# Editing a nanobody against a DNA alkylation repair protein

The target was a DNA alkylation repair protein from Pseudomonadota: MKEANILTRKLINLFPEVEVRNTAKSILDSYGVESYEQEPVRVRLAIIKLSGSDIEELRKTTKAAKKDFRDILSWAEYPRQSIKWSFTNGLKNKKLAKKDRAEYKKWLNTY

The starting nanobody, numbered sequentially like the target rather than by an antibody scheme, was: ELQLVESGGGLVQAGGSLTVSCAASGDTSGIYAMGWSRQAPGKERELVAEINSVGLARYADTVKGRFTISRDNAKNTLYLQMNSLKPEDTAMYYCAARDSSSFSRVPDHWGQGTQVTVSG

Structure prediction before any mutation:
């Protein structure tokens, strides 16, 4: 599965030491355990994008995703549009969303 | 019902620091995230900072590195520490609260605002 391969590559790059990477994977795998926790691979990618190589940020971001995964997706995938959305009473800005999508696709394909 | 009251605004010199506070009272159950927005005369309201119920924060690019949002759950109080203030930070600062993840993700509650004026 392409997204699962991307997740594995990102984990190796962010956490090159196997013991740290196993800890990171254990934290990430705690998302998707509950039946209402949707889209686990997509959300785990979003968590990694927001937290980078910082294990404590990874813990906080995973905990936030377990409370509300939509914030994590919004912040990771649509950083520009999500800020504007908060002010415009939910009105989308298609230009910002297009730019955000392009940059997220680039991030998915970058080592 | 939930009420948000800002305080701590005032006049400060460029380069200075100021902390604004937001006291939440009434029914605070169900609040997922709180934040600060600001509006300068003739400008649209813009997000400054937001912090969720687990302490994860985000900032507008224009304030990142200078402003810090924090939340004291024991006092039901939200803070914004503003350092290295610039004249362009002059605005009415509004506290806002958002209930659990809604589809729109728009703040459900707003305070009256507190004025911050940066001179110099």
């Amino acid at each position: 599965m392409k997204e699962a391969n991307i997740l594995t590559r990102k984990l190796i790059n962010l956490f090159p030491e196997v013991e740290v990477r196993n800890t990171a994977k254990s934290i990430l795998d705690s998302y998707g355990v509950e039946s209402y926790e949707q889209e686990p691979v997509r959300v785990r990618l979003a968590i990694i994008k927001l937290s980078g190589s910082d294990i404590e940020e990874l813990r906080k971001t995973t905990k936030a995703a377990k409370k509300d995964f939509r914030d994590i997706l919004s912040w990771a995938e649509y950083p520009r549009q999500s800020i504007k959305w908060s002010f415009t009473n939910g009105l989308k800005n298609k230009k910002l969303a297009k730019k955000d999508r392009a940059e997220y696709k680039k991030w998915l394909n970058t080592y | 019902e939930l009420q948000l009251v800002e305080s701590g605004g005032g006049l400060v010199q460029a380069g200075g620091s100021l902390t604004v506070s937001c006291a939440a009272s009434g029914d605070t159950s169900g609040i997922y995230a709180m934040g600060w927005s600001r509006q300068a005369p003739g400008k649209e309201r813009e997000l400054v900072a937001e912090i969720n119920s687990v302490g994860l924060a985000r900032y507008a690019d224009t304030v990142k590195g200078r402003f810090t949002i924090s939340r004291d759950n024991a006092k039901n109080t939200l803070y914004l520490q503003m350092n290295s203030l610039k004249p362009e930070d002059t605005a009415m600062y509004y506290c806002a609260a958002r209930d659990s993840s809604s589809f729109s993700r728009v703040p459900d509650h707003w305070g009256q605002g507190t004025q911050v004026t940066v001179s110099g």

Every structure and binding effect described here was computed, not measured.

## Round 1: Y32K and S104I

The starting nanobody served as the first template, the running best on which edits were made. Its Y32, in CDR1, lay against target K67, while its S104, in CDR3, had no steady partner. Y32K with S104I was predicted to be tolerated, without a gain, so the template was kept. Binder K32 made no lasting contact and I104 only grazed target W85, suggesting that little of value was lost or added.

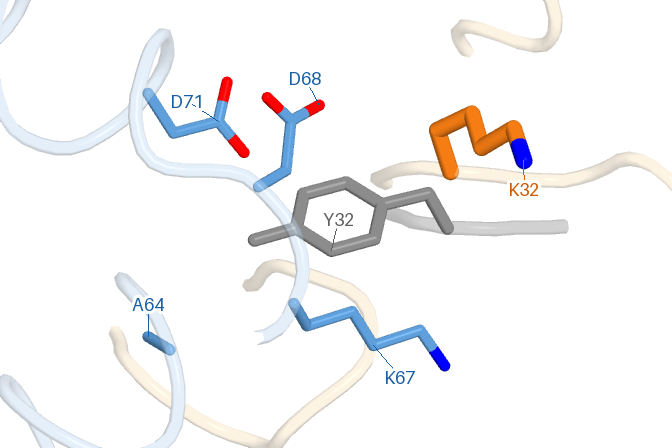
Y32K near target A64, K67, D68 and D71, with the old side chain gray, the new one orange and target residues blue. In every panel, a dashed line is a polar contact in that particular model; the discussion ignores those that don't recur across predictions.

## Round 2: R58S and V106A

In CDR2, R58 rested on target W75 and hydrogen-bonded to target S82; in CDR3, V106 leaned on target W85. With R58S and V106A, predicted affinity was lower, and the template stood. The variant could not be placed reliably. Shortening both side chains may have uncovered the two target tryptophans.

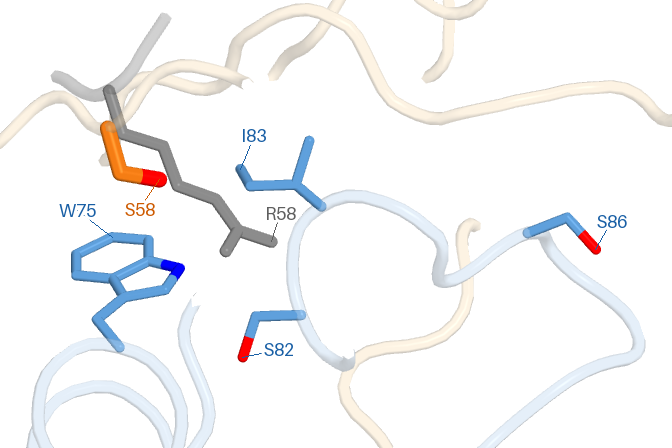
R58S beside target W75, S82, I83 and S86.

## Round 3: R58L, S102Q and R105D

R58L replaced the arginine at target W75 and S82. In CDR3, S102Q changed a serine that brushed target R70, and R105D an arginine salt-bridged to target D71. The combination was predicted to be severely damaging and was discarded. No dependable pose emerged, but reversing a charge near an aspartate plausibly turned attraction into repulsion, and leucine could not supply the arginine's hydrogen bond.

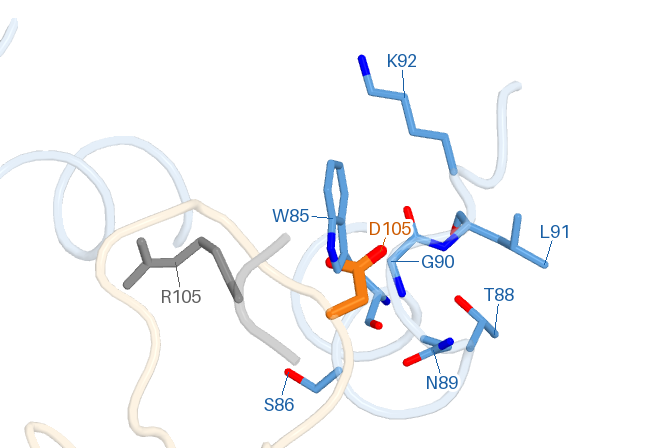
R105D laid onto the template's pose, with target W85, S86, N89 and K92.

## Round 4: L56I and P107D

L56 in CDR2 contacted target W75, and P107 in CDR3 just reached target S86. L56I with P107D was computed to be unfavorable and was not kept. The binding geometry was uncertain. Isoleucine branches closer to the backbone than leucine and may have fitted less well, though the new aspartate could equally have been responsible.

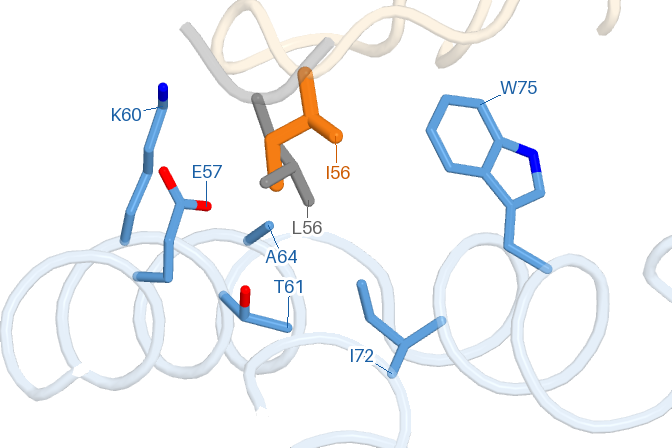
L56I among target K60, T61, A64, I72 and W75.

## Round 5: Y32W, V54G and L56I

Y32W enlarged the CDR1 ring at target K67. In CDR2, V54G removed a side chain touching target K63, A64 and K67, and L56I reshaped the one at target W75. Predicted affinity was lower, leaving the template in place. No trustworthy pose was found. Glycine may have cost packing and loosened the loop, and L56I was again a suspect, though untested alone.

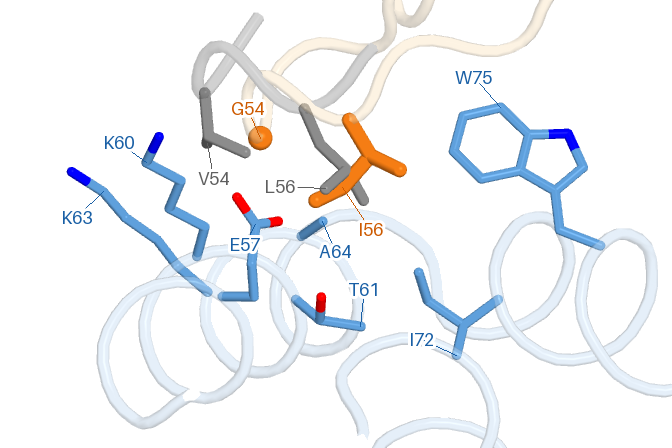
L56I and V54G with target T61, K63, A64 and W75.

## Round 6: R58I and F103Y

R58I altered the CDR2 partner of target W75 and S82, while F103Y added a hydroxyl to a CDR3 ring that skimmed target R70. The pair was predicted to be damaging and was dropped. Its contacts could not be assigned, but isoleucine lacks arginine's reach and polar tip, either of which may have mattered.

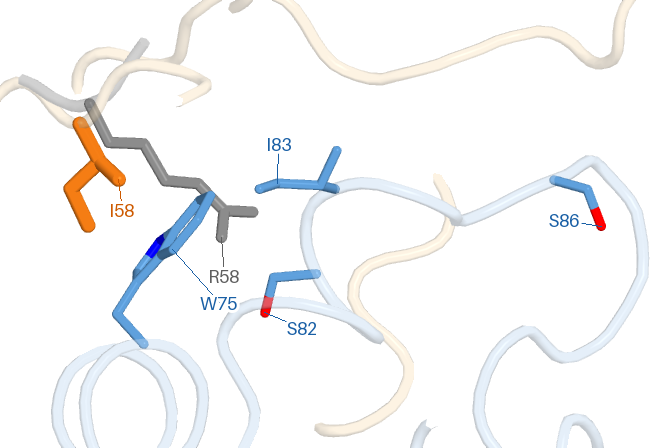
R58I near target W75, S82, I83 and S86.

## Round 7: E50D, R58I and S101E

Here R58I came with E50D, at a CDR2 residue lightly touching target W75, and S101E, at a CDR3 residue lying against target D68. These edits were computed to be unfavorable, and the template remained. The pose was unresolved. Besides the loss of the arginine, a glutamate next to target D68 may have introduced repulsion.

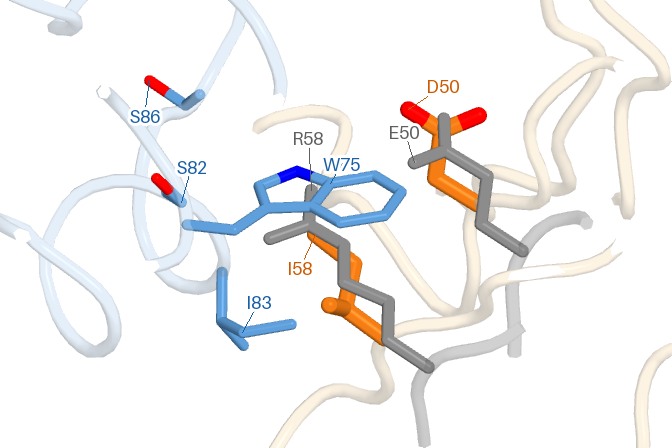
R58I and E50D with target W75, S82, I83 and S86.

## Round 8: G55R, S102G and S104R

G55 in CDR2 grazed target K60; in CDR3, S102 grazed target R70 and S104 had no regular contact. After G55R, S102G and S104R, predicted affinity was lower, so none was retained. No reliable structure explained this, although moving glycines can alter the shapes that loops prefer.

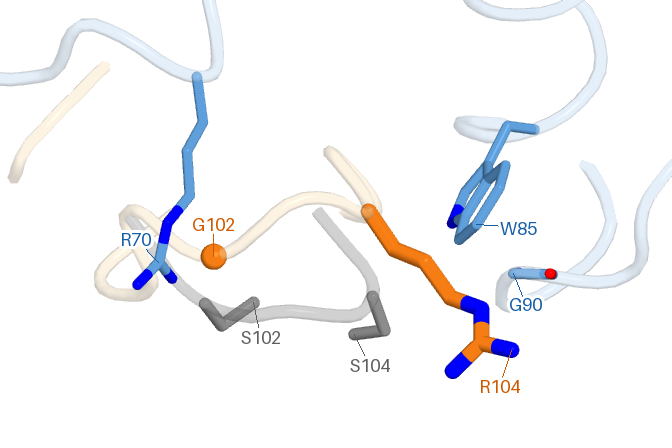
S104R and S102G laid onto the template's pose, with target R70, W85 and G90.

## Round 9: Y32R and P107F

Y32R replaced the CDR1 tyrosine at target K67, and P107F the CDR3 proline at the edge of target S86. Predicted affinity was higher, and this variant became the template.

The pose shifted. Binder R32 lay against target R70 and D71 and salt-bridged to the latter, while binder F107 had no steady contact. Binder E44 paired with target K92, binder S100 gained a backbone hydrogen bond with target R70, and binder R105 moved its packing from target D71 to Y78. Attraction to the aspartate may have outweighed the like charge of target R70. Lysine had made no such bridge in round 1, perhaps lacking arginine's reach, but removing the proline could also have enabled the shift.

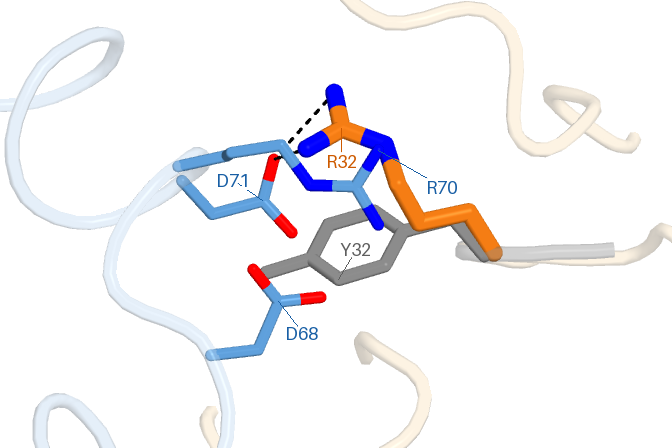
Y32R with target D68, R70 and D71, the old binder laid onto the new pose.

## Round 10: L56V and R105L

Binder L56 touched target W75, and binder R105 now met target Y78 and hydrogen-bonded to target Q81. L56V with R105L was predicted to be damaging and was set aside. The valine contacted target K60 and A64 instead of W75. The leucine settled against target S74, S82 and W85, with a backbone hydrogen bond to target S86. These gains, and extra framework packing at target F87, apparently did not repay the lost contacts, which included the bridge from binder E44 to target K92.

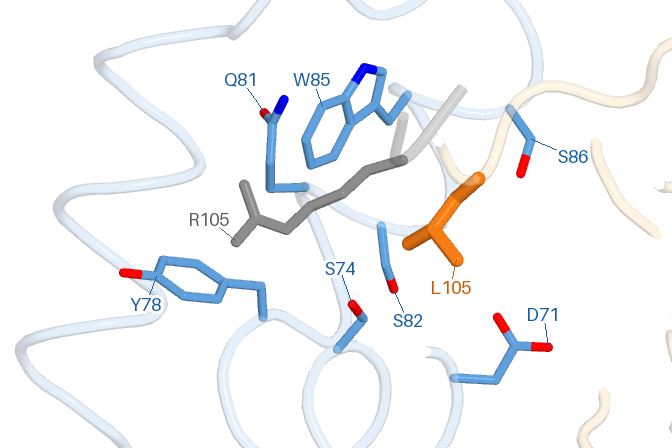
R105L among target S74, Y78, Q81, S82, W85 and S86.

## Round 11: R32Y, N52R and R98K

Three binder residues converged on target D71: R32 and the CDR3 residue R98 through salt bridges, and N52 of CDR2 only faintly. R32Y, N52R and R98K together were computed to be strongly unfavorable, and the template held. The variant had no convincing pose. Removing one bridge and altering another probably disrupted this site, and the new arginine may have crowded it.

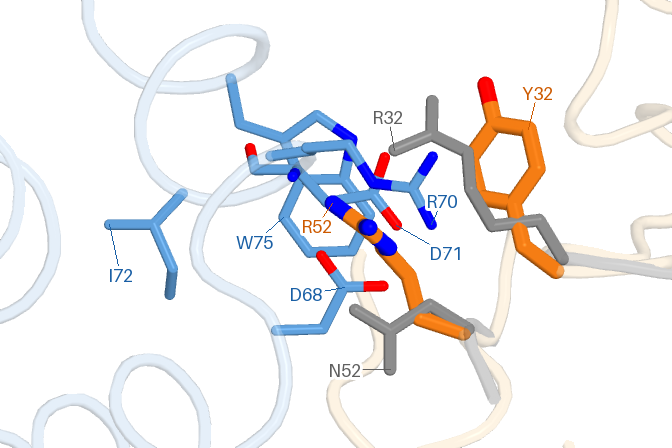
R32Y and N52R laid onto the template's pose, with target D68, R70, D71 and W75.

## Round 12: N52L

N52L alone replaced the CDR2 asparagine that scarcely reached target D71. It was predicted to be advantageous and entered the template. The leucine packed against target D71 and W75, suggesting that a nonpolar side chain suited the space by the indole ring better than an amide. Framework R45 and L47 gained contact with target F87, and binder L56 with target A64. Binder E44 lost target K92 and binder R105 lost target Y78 and Q81, so those contacts appeared dispensable.

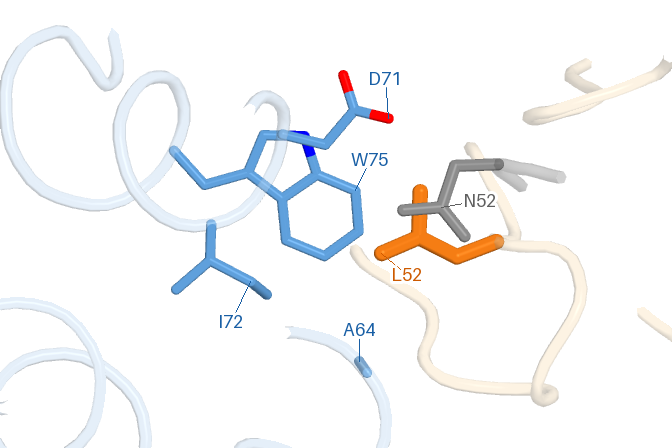
N52L beside target A64, D71, I72 and W75.

## Round 13: A57K, S104A and V106I

A57 in CDR2 brushed target W75; in CDR3, S104 lacked a stable partner and V106 rested on target N89. With A57K, S104A and V106I, predicted affinity was higher, and all three were carried forward. The lysine still only brushed target W75, but the alanine gained packing and a backbone hydrogen bond with target W85, and the isoleucine covered target N89 and G90. Binder R105 also came against target R70 and D71. A closer CDR3 fit was the likely reason, though no edit was isolated.

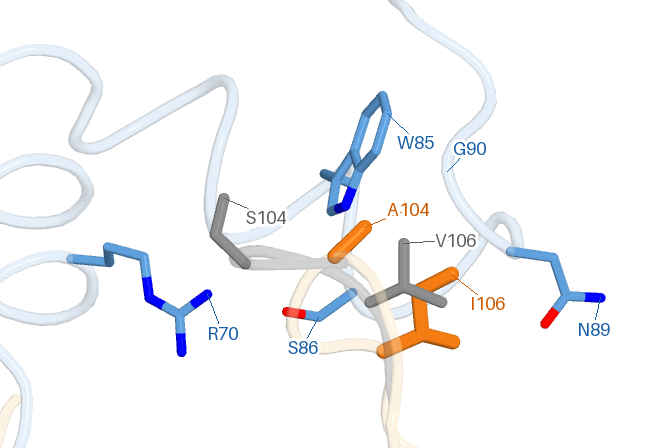
V106I and S104A with target W85, S86, N89 and G90.

## Round 14: E50R, S53Y and F107H

In CDR2, E50 lay on target W75 and S53 grazed target K67. Binder F107 by now packed against target S86, their backbones hydrogen-bonded. E50R, S53Y and F107H were predicted to be highly damaging together and were rejected. With no credible pose, the cause stayed open: bulkier CDR2 residues may have crowded the interface, or histidine may have unsettled CDR3.

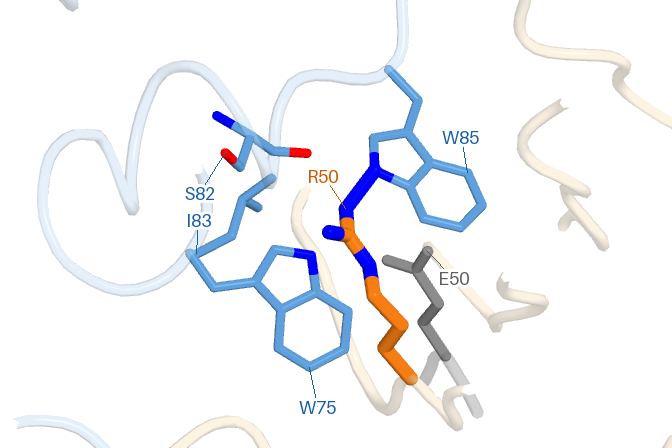
E50R near target W75, S82, I83 and W85.

## Round 15: V54E, F103T and A104S

V54 in CDR2 touched target A64 and K67. In CDR3, F103 had no consistent contact, while A104 packed and hydrogen-bonded with target W85. V54E, F103T and A104S were computed to be favorable together, giving a new template.

The glutamate lay along target K63, A64 and K67, whereas the threonine and serine only skimmed target R70 and W85, respectively. Binder R32 formed a hydrogen bond to the backbone of target A64, packing with target K67 and a salt bridge with target D71, while binder L56 left target A64. An acid between two lysines plausibly helped, although it made no salt bridge and was not tested alone.

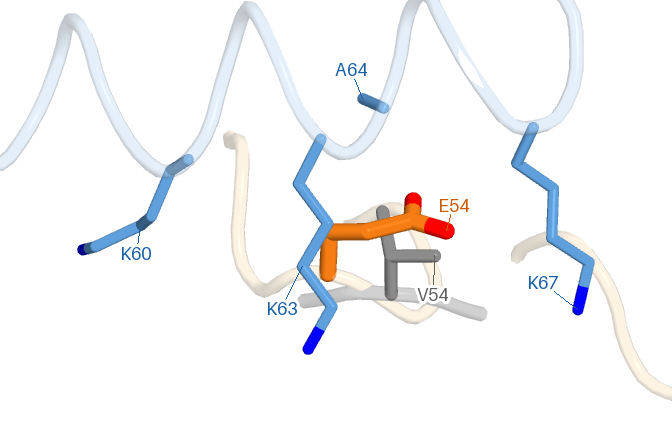
V54E among target K60, K63, A64 and K67.

## Round 16: F107Q

F107Q replaced the CDR3 ring resting on target S86. Predicted affinity was essentially unchanged, and the template kept its phenylalanine. The glutamine found no steady partner, and binder R32 traded target A64 and K67 for D68. New hydrogen bonds, from framework S37 to the backbone of target F87 and from binder E50 to target S86, may have compensated.

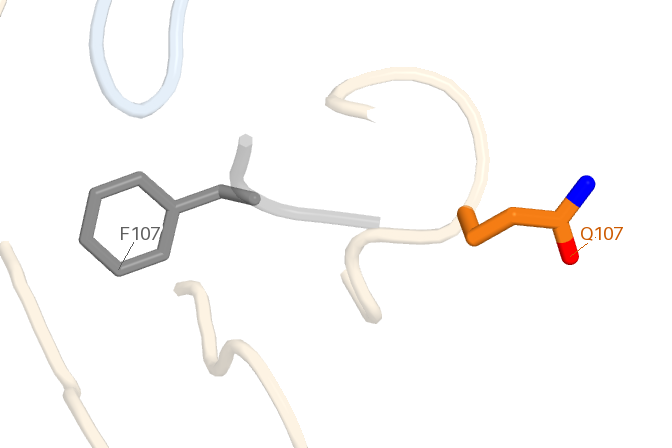
F107Q, the old binder laid onto the new pose, with no target residue close enough to draw.

## Round 17: R32H, R58Y and I106S

Binder R32 engaged target A64, K67 and D71; binder R58 spanned target W75, S82 and I83; and binder I106 covered target W85, S86 and N89. With R32H, R58Y and I106S, predicted affinity was much lower, and the template stayed. The histidine made only a hydrogen bond to target D71, the tyrosine kept only target W75, and the serine merely hydrogen-bonded to target W85. Binder E50 also approached the like charge of target D71. Thinning three contact patches at once probably explained the large drop.

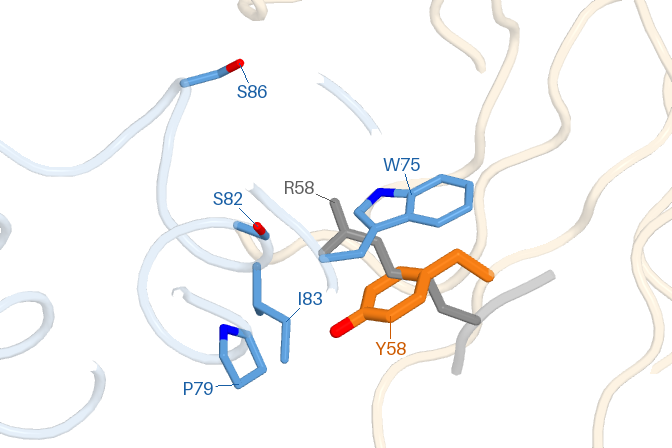
R58Y with target W75, P79, S82, I83 and S86.

## Round 18: L56F

L56F enlarged the CDR2 leucine lying against target T61 and W75. This single edit was computed to be strongly unfavorable and was not adopted. The phenylalanine kept both partners and added target L50, so the contacts alone did not explain the result. The rigid ring may have been too large to sit without strain.

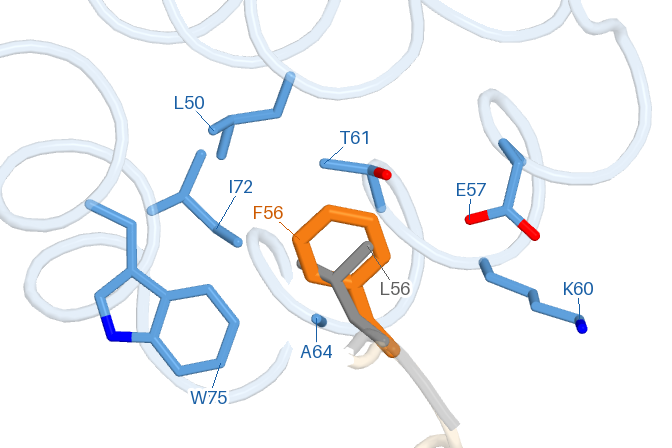
L56F among target L50, T61, A64, I72 and W75.

## Round 19: R58N, S100R and I106L

R58N shortened the CDR2 arginine spanning target W75, S82 and I83. In CDR3, S100R changed a residue with no lasting contact, and I106L one touching target W85, S86 and N89. The set was predicted to be severely damaging, leaving the template unchanged. The asparagine retained only target W75, and the leucine lost target N89. The new arginine made a salt bridge to target D68 and a backbone hydrogen bond to target R70, but sat near the positive target K67. Even with binder E54 now bridging to that lysine, the gains apparently fell short of the losses.

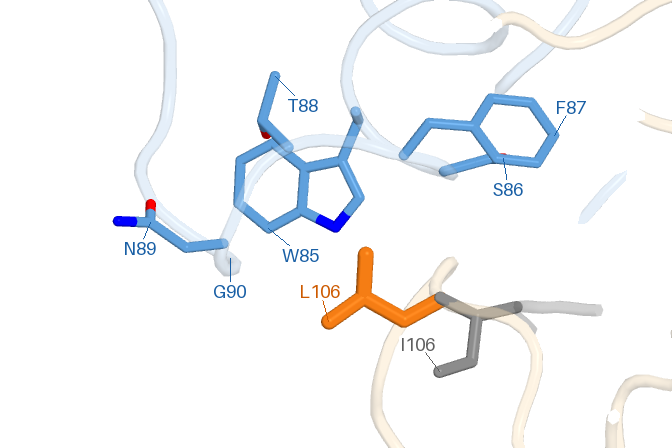
I106L beside target W85, S86, F87, N89 and G90.

## What the predictions favored

The best design came from round 15, with much higher predicted affinity than the start. It carried Y32R, N52L, V54E, A57K, F103T, V106I and P107F: ELQLVESGGGLVQAGGSLTVSCAASGDTSGIRAMGWSRQAPGKERELVAEILSEGLKRYADTVKGRFTISRDNAKNTLYLQMNSLKPEDTAMYYCAARDSSSTSRIFDHWGQGTQVTVSG

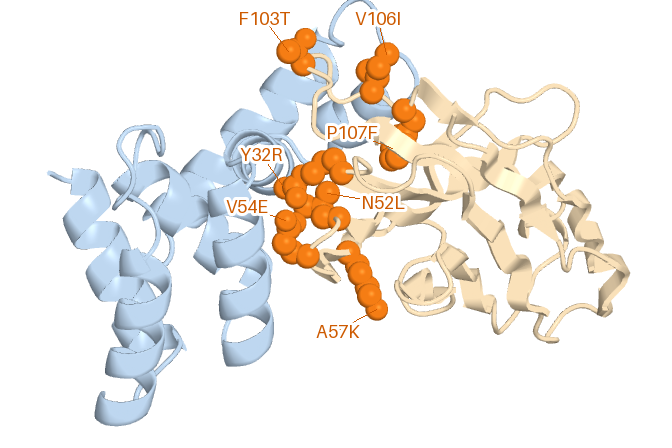
The final complex, with the target pale blue, the binder pale orange and side chains that differ from the start as orange spheres.

In this confidently modelled interface, binder R32, R98 and R105 all formed salt bridges with target D71. Binder E50, L52, L56 and R58 gathered around target W75, with the arginine also reaching target S82 and I83. Binder I106 and F107 lay along target W85, S86 and N89, while framework R45, L47 and W110 met target F87.

The predictions thus favored a binder with arginines facing target D71, leucines at positions 52 and 56, a long hydrogen-bonding arginine at 58, and a beta-branched nonpolar residue at 106. Glutamate at 54 appeared to suit the target's lysines, and position 107 accepted glutamine. Only N52L was computed to help as a lone edit, so the other gains belonged to combinations.

The clearest change to avoid was phenylalanine at binder position 56. Every variant that replaced binder R58 or an arginine of the cluster around target D71 also had lower predicted affinity, although each carried other edits too. Overall, the predictions favored keeping those arginines and fitting moderately sized nonpolar side chains against target W75.